A proline sits in a loop beside strands bearing phenylalanine, leucine and isoleucine, with charged residues nearby. This is our site on the target, the ATP synthase epsilon chain from the Microgenomates group. A 71-residue minibinder meets it with two helices.

Target sequence: MAKNNTFLLEIISPQGAIFQGEVDSVSIPTFQGIITVLPHHIPLFTKLIEGEVHIKDDGHETTVVISGGFLEVKRDSTHILSDYAIRAESIEMAKSEEKKREAEEKLKQKLSNEDFTIADKDLKLSILELKVAQKMRRKQRM

Starting binder: SEEEEEEEEREEILRRMEWVENFMREKMKEMLEELEEAEDEEEKEQILELMSDLKDFGESNLRQLQERLEQ

Predicted complex (target, then binder):
Amino acid sequence: MAKNNTFLLEIISPQGAIFQGEVDSVSIPTFQGIITVLPHHIPLFTKLIEGEVHIKDDGHETTVVISGGFLEVKRDSTHILSDYAIRAESIEMAKSEEKKREAEEKLKQKLSNEDFTIADKDLKLSILELKVAQKMRRKQRM
Amino acid sequence: SEEEEEEEEREEILRRMEWVENFMREKMKEMLEELEEAEDEEEKEQILELMSDLKDFGESNLRQLQERLEQ
Repeated sequence: MAKNNTFLLEIISPQGAIFQGEVDSVSIPTFQGIITVLPHHIPLFTKLIEGEVHIKDDGHETTVVISGGFLEVKRDSTHILSDYAIRAESIEMAKSEEKKREAEEKLKQKLSNEDFTIADKDLKLSILELKVAQKMRRKQRM
Repeated sequence: SEEEEEEEEREEILRRMEWVENFMREKMKEMLEELEEAEDEEEKEQILELMSDLKDFGESNLRQLQERLEQ
């Protein structure tokens, strides 16, 4: 009932603070594998890879997509710093469909293959965002 | 007003840049101390690699913030 065993989690990027709050646990994609941070975890500073951060608080799960970055675990707080991070709830199907619509318009304009080199990075991230959104909808139906 | 909102956004970006700079300085200092105390070559190499990665990350992060500041 009471939440006696939590820690402060902050997820920060140049776009702003993506998450700030006390949580029960967080699962994070590090360079050496996925780890789960619980309250009173030993200090840790390590590099992160692109992936999903899963946050649990009082039975609720929040998912944040990151492009990599750094993890700092302290006794009572944890910081995730990334160049790009976005909450799964903020990834709306309309935003993903706008990206698809924009890509379709560029294809209709018959842009050269050179133009696609720049878009490749954005496409990989968009695919990850769609997978996360679809995963969220399947869990909610259950 | 729009002018007040733009000024508040710029101030927030500047505060965030300062936070990143202080964070980087603090972590680099801590890792330098760990490097001086390390006796194992593998440990030293891991610390140096992490410091290099952190430096590149910090520069990228600050560059993105600077770009937001310049609009």

The binder's first helix lies against target Ile12, Phe45, Glu72 and Leu81. Its second runs from target Lys47 across Phe70 to Asp83 and that proline, Pro14. All structures and binding effects here are computed, and only experiments could confirm them.

## Variant 1

Predicted binding verdict, F23Y/F57P in the binder: worsened. Binder Phe57 covers target Gly69, Phe70 and Leu81 through Asp83, whereas proline only grazes Phe70 and Asp83 and may distort the second helix. On the first helix, Tyr23 keeps target Leu81 but loses Phe45 and Glu72. Either swap could be responsible.

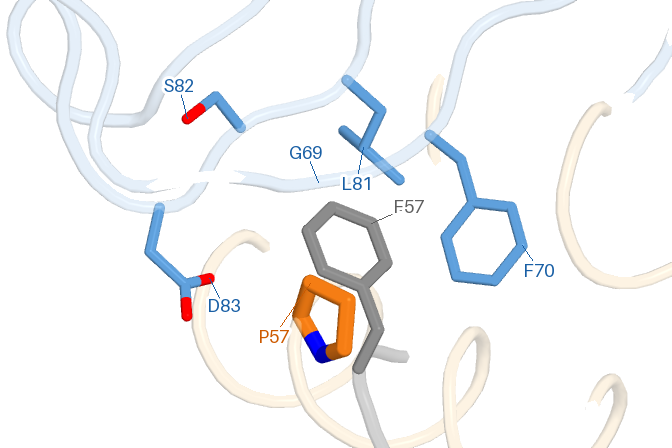
F57P near target Phe70, Leu81 and Asp83, with the old side chain gray, the new one orange and target residues blue. The close-ups each come from a single predicted structure, whose polar contacts are dashed; only those that persist from model to model count as bonds in the text.

## Variant 2

If D53N/R68A is introduced, binding is predicted to weaken. Binder Asp53 forms a salt bridge with target Lys47, and Arg68 hydrogen-bonds to the target's Pro14 backbone. The variant cannot be placed reliably, but asparagine lacks the charge for the first interaction, and alanine the donor for the second.

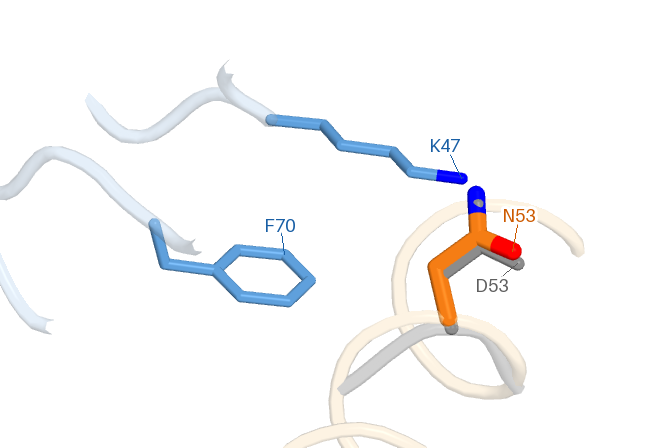
D53N laid onto the earlier pose, beside target Lys47 and Phe70.

## Variant 3

As a result of L54R/L65F, much predicted affinity is lost. Binder Leu54 rests against target Phe45 and Phe70, and Leu65 against Pro14. No dependable pose emerges. Burying arginine's charge is plausibly costly, though the bulkier Phe65 may contribute.

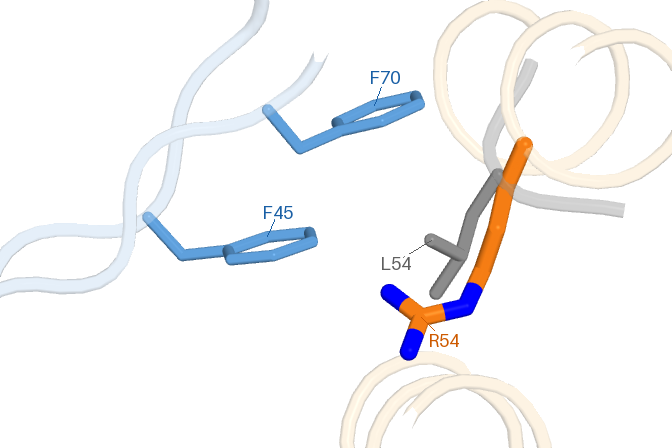
L54R with target Phe45 and Phe70.

## Variant 4

If L50R/R68E is engineered into this binder, the target is expected to find it a far looser partner. The swaps put a charge where binder Leu50 meets target Phe70 and remove the donor to the target's Pro14 backbone. Both seem unfavorable, but the resulting arrangement is uncertain.

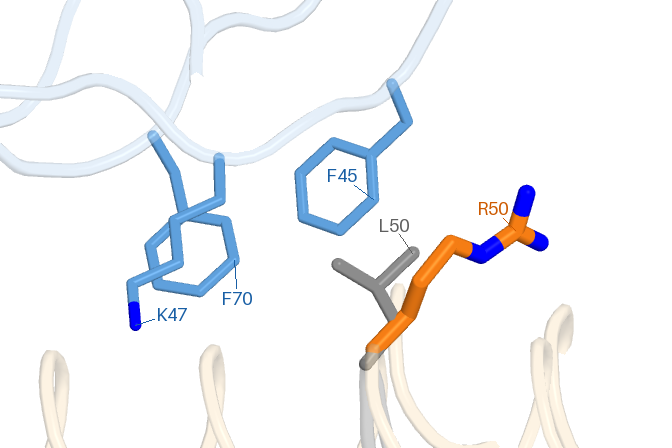
L50R superimposed on the earlier pose, near target Phe45, Lys47 and Phe70.

## Variant 5

Computed binding verdict, W19F/K27N: improved. On the first helix, Phe19 retains tryptophan's contacts with target Ile12 and Leu81 and adds His79. Asn27 stays against target Phe45, replacing lysine's salt bridge to Glu72 with a hydrogen bond.

Binder Arg16 and Phe23 also gain contact with target Ile12 and Phe70, respectively. The smaller side chains may let the helix settle more snugly, even though binder Glu26 now approaches the target's like-charged Glu72. Both swaps are carried forward in the best design so far.

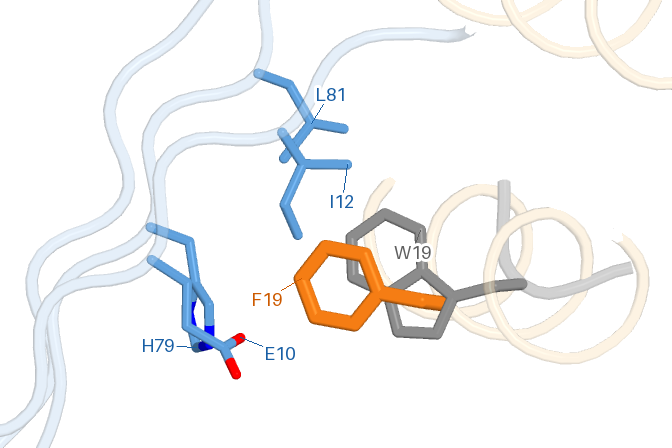
W19F among target Glu10, Ile12, His79 and Leu81.

## Variant 6

If D53A/N61R is introduced into the best design so far, modelled binding weakens sharply. Alanine cannot keep the salt bridge to target Lys47, and a long, charged arginine replaces the asparagine beside target Pro14. With no trustworthy pose, these remain possible causes only.

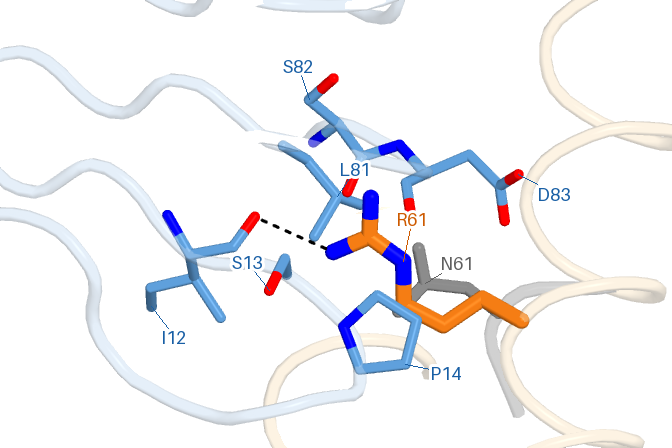
N61R near target Ile12, Pro14, Leu81 and Asp83.

## Variant 7

As a result of F19Q/D53W, computed affinity falls steeply. Binder Gln19 only brushes target Ile12, giving up His79 and Leu81. Trp53 reaches target Phe31, Lys47 and Phe70 but forfeits the salt bridge. Its added packing apparently cannot repay these losses.

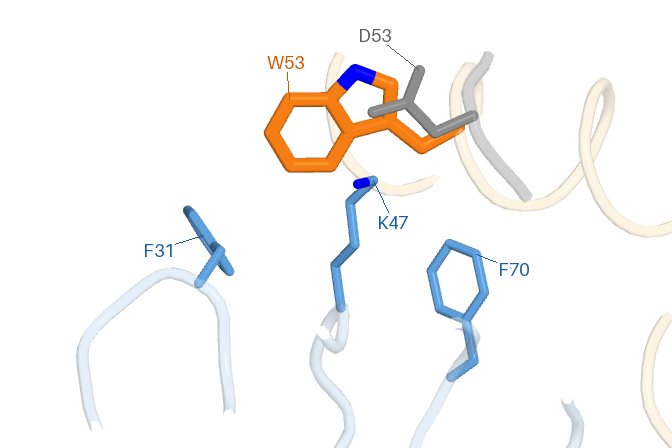
D53W with target Phe31, Lys47 and Phe70.

## Variant 8

With N27V/F57W engineered in, the target is predicted to find the binder a much looser partner. Valine cannot reproduce binder Asn27's hydrogen bond to target Glu72, and tryptophan may be too large for Phe57's place by target Gly69 and Phe70. The pose is too uncertain to check either idea.

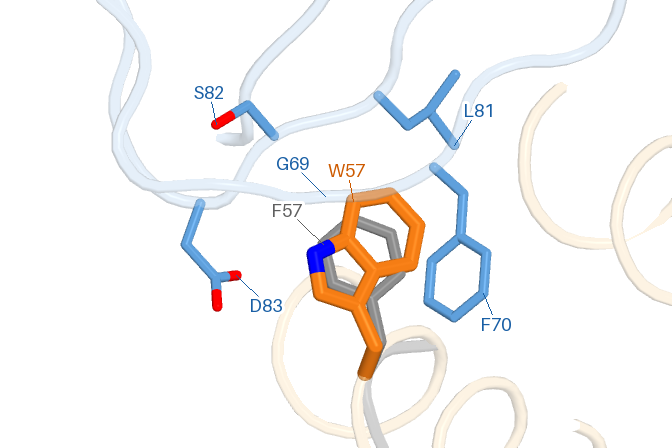
F57W laid onto the earlier pose, by target Gly69, Phe70 and Leu81.

## Variant 9

Modelled binding verdict, N27Q/L54F: worsened. Both larger residues keep their target partners: Phe45 and Glu72 for Gln27, Phe45 and Phe70 for Phe54. Elsewhere, however, binder Phe23 loses its packing against target Phe70, as does Asp53 against Lys47. Extra bulk may be nudging neighbors off the surface.

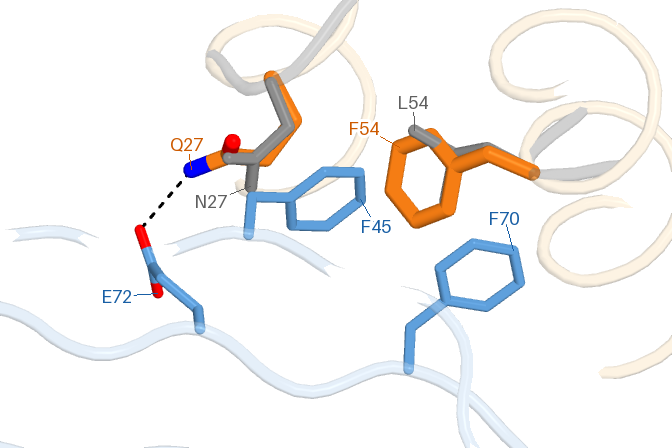
N27Q/L54F with target Phe45, Phe70 and Glu72.

## Variant 10

If F19E/F57Y is introduced, binding is expected to weaken greatly. The binder adopts a different pose, with Glu19 making no lasting contact and Tyr57 lying against target Asp120, Leu123 and Lys124. A new charge and hydroxyl probably suit the original, largely nonpolar site poorly.

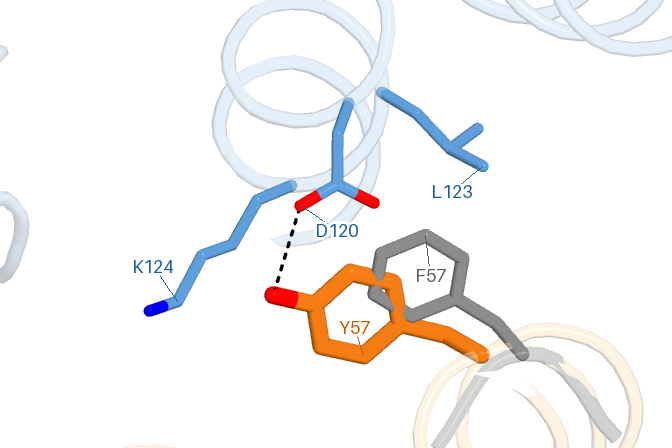
F57Y by target Asp120, Leu123 and Lys124, with the old binder laid onto the new pose.

## Variant 11

As a result of S60H/R68H, predicted affinity is essentially neither gained nor lost. Binder His60, like serine, only skims target Asp83. His68 gives up arginine's hydrogen bonds to the target backbone at Pro14 and Gln15, suggesting that these are dispensable here. Binder Asn61 takes over from Gln64 in bonding to Asp83. Neither swap is kept.

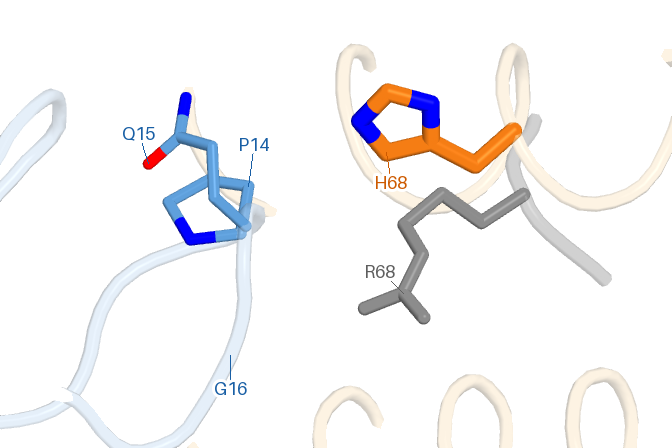
R68H beside target Pro14, Gln15 and Gly16.

## Variant 12

If N61F/Q64K is engineered in, the target is predicted to find the binder a far tighter partner. Where binder Asn61 lies against target Pro14 alone, Phe61 spans Ile12, Ser13, Pro14 and Leu81. One helical turn along, Lys64 keeps the Pro14 contact and trades glutamine's hydrogen bonds to target Gln15 and Asp83 for a salt bridge with Asp83.

Covering nonpolar surface and pairing opposite charges could both help, and their shares cannot be separated. The pair joins the best design so far.

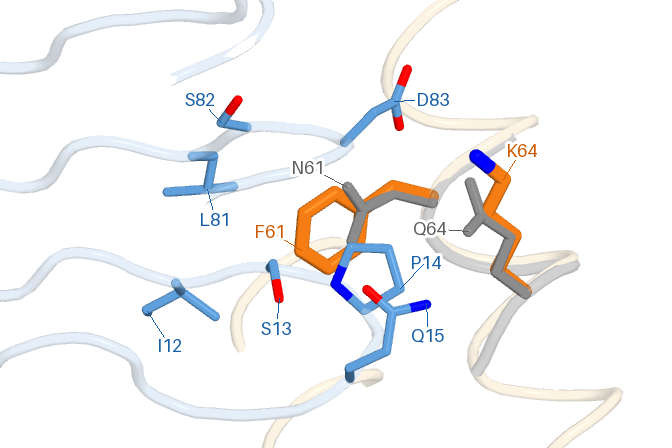
N61F/Q64K with target Ile12, Pro14, Leu81 and Asp83.

## Variant 13

Predicted binding verdict, F19M/R68G: worsened. Binder Met19 holds target Ile12 but misses His79 and Leu81, perhaps for want of a broad ring. Gly68 loses hold of the target's Pro14 loop and may also loosen the end of its own helix.

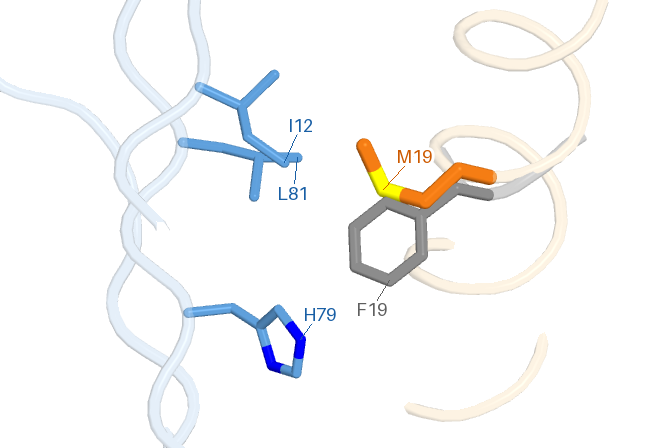
F19M with target Ile12, His79 and Leu81.

## Variant 14

If M31V/F61H is introduced, computed binding weakens severely. No reliable placement is found. Histidine is more polar than binder Phe61 and may suit target Ile12, Pro14 and Leu81 less well, while valine may fall short of Met31's contact with target Phe45.

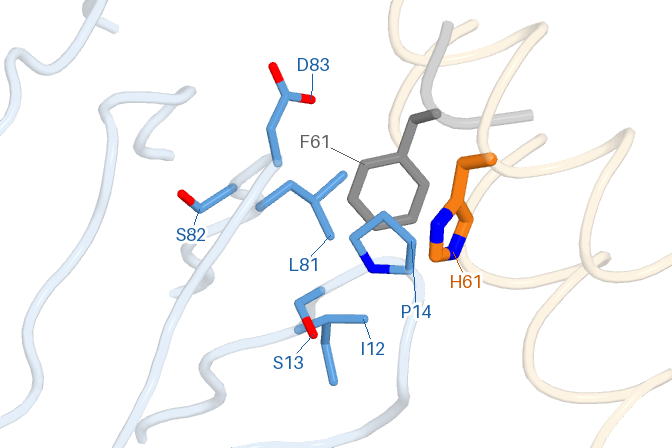
F61H near target Ile12, Ser13, Pro14 and Leu81.

## Variant 15

As a result of E30S/M31L, modelled affinity stays about level. Binder position 30 has no persistent target contact either way, and Leu31 meets target Phe45 as methionine does. One nonpolar side chain seems to stand in for the other. The swaps are not carried forward.

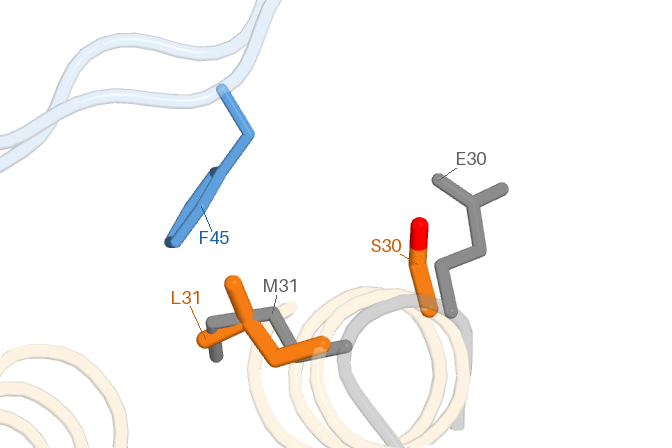
E30S/M31L with target Phe45.

## Variant 16

With E26D/N27S engineered in, the target is expected to find the binder a looser partner. Binder Asp26 avoids the like charge of target Glu72 but loses glutamate's salt bridge to Lys74. Ser27 still touches target Phe45 without bonding to Glu72, and binder Leu50 slips off Phe70. Both replacements may be too short to reach their polar partners.

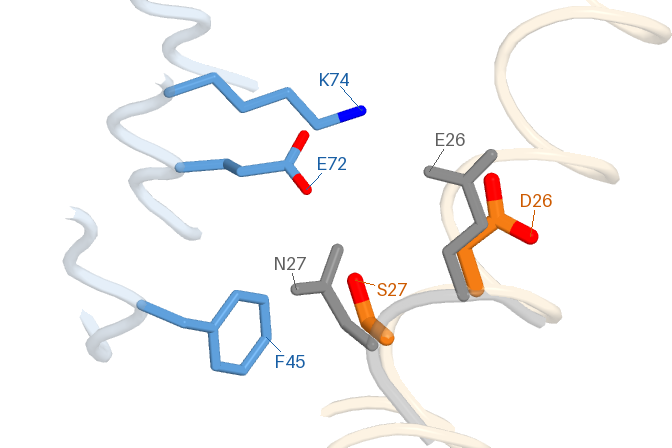
E26D/N27S with target Phe45, Glu72 and Lys74.

## What this target wants

The best design overall carries W19F/K27N/N61F/Q64K. It is predicted to bind far better than the start, with a confidently modelled interface.

Final binder: SEEEEEEEEREEILRRMEFVENFMRENMKEMLEELEEAEDEEEKEQILELMSDLKDFGESFLRKLQERLEQ

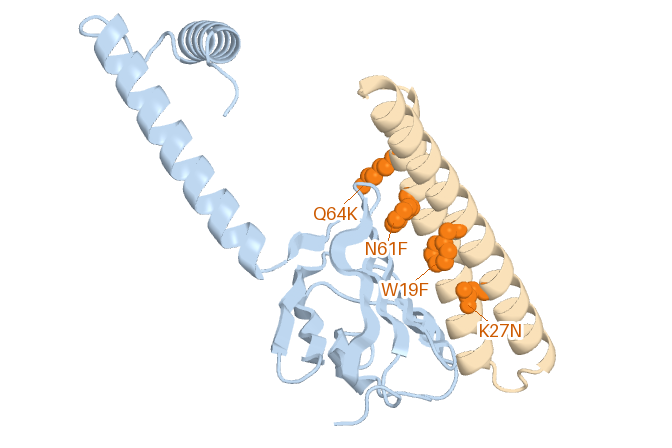
The final complex, with the target pale blue, the binder pale orange and side chains that differ from the start as orange spheres.

The predictions favor a core of phenylalanines at binder positions 19, 23, 57 and 61, all touching target Leu81 and together covering Ile12, Pro14, Phe45 and Phe70. Binder Leu50, Leu54 and methionine or leucine at 31 complete the nonpolar face.

Around this core, they favor matched polar partners: binder Asp53 with target Lys47, Lys64 with Asp83, Glu26 with Lys74, and Asn27 with Glu72. Binder positions 30 and 60 appear more forgiving, and 68 accepts histidine as well as arginine.

Because every variant pairs two swaps, rules for single positions remain inferences. With that caution, the predictions argue against charged or polar replacements in the core, proline within the second helix, extra bulk at 54 or 57, and removing the negative charge at 53.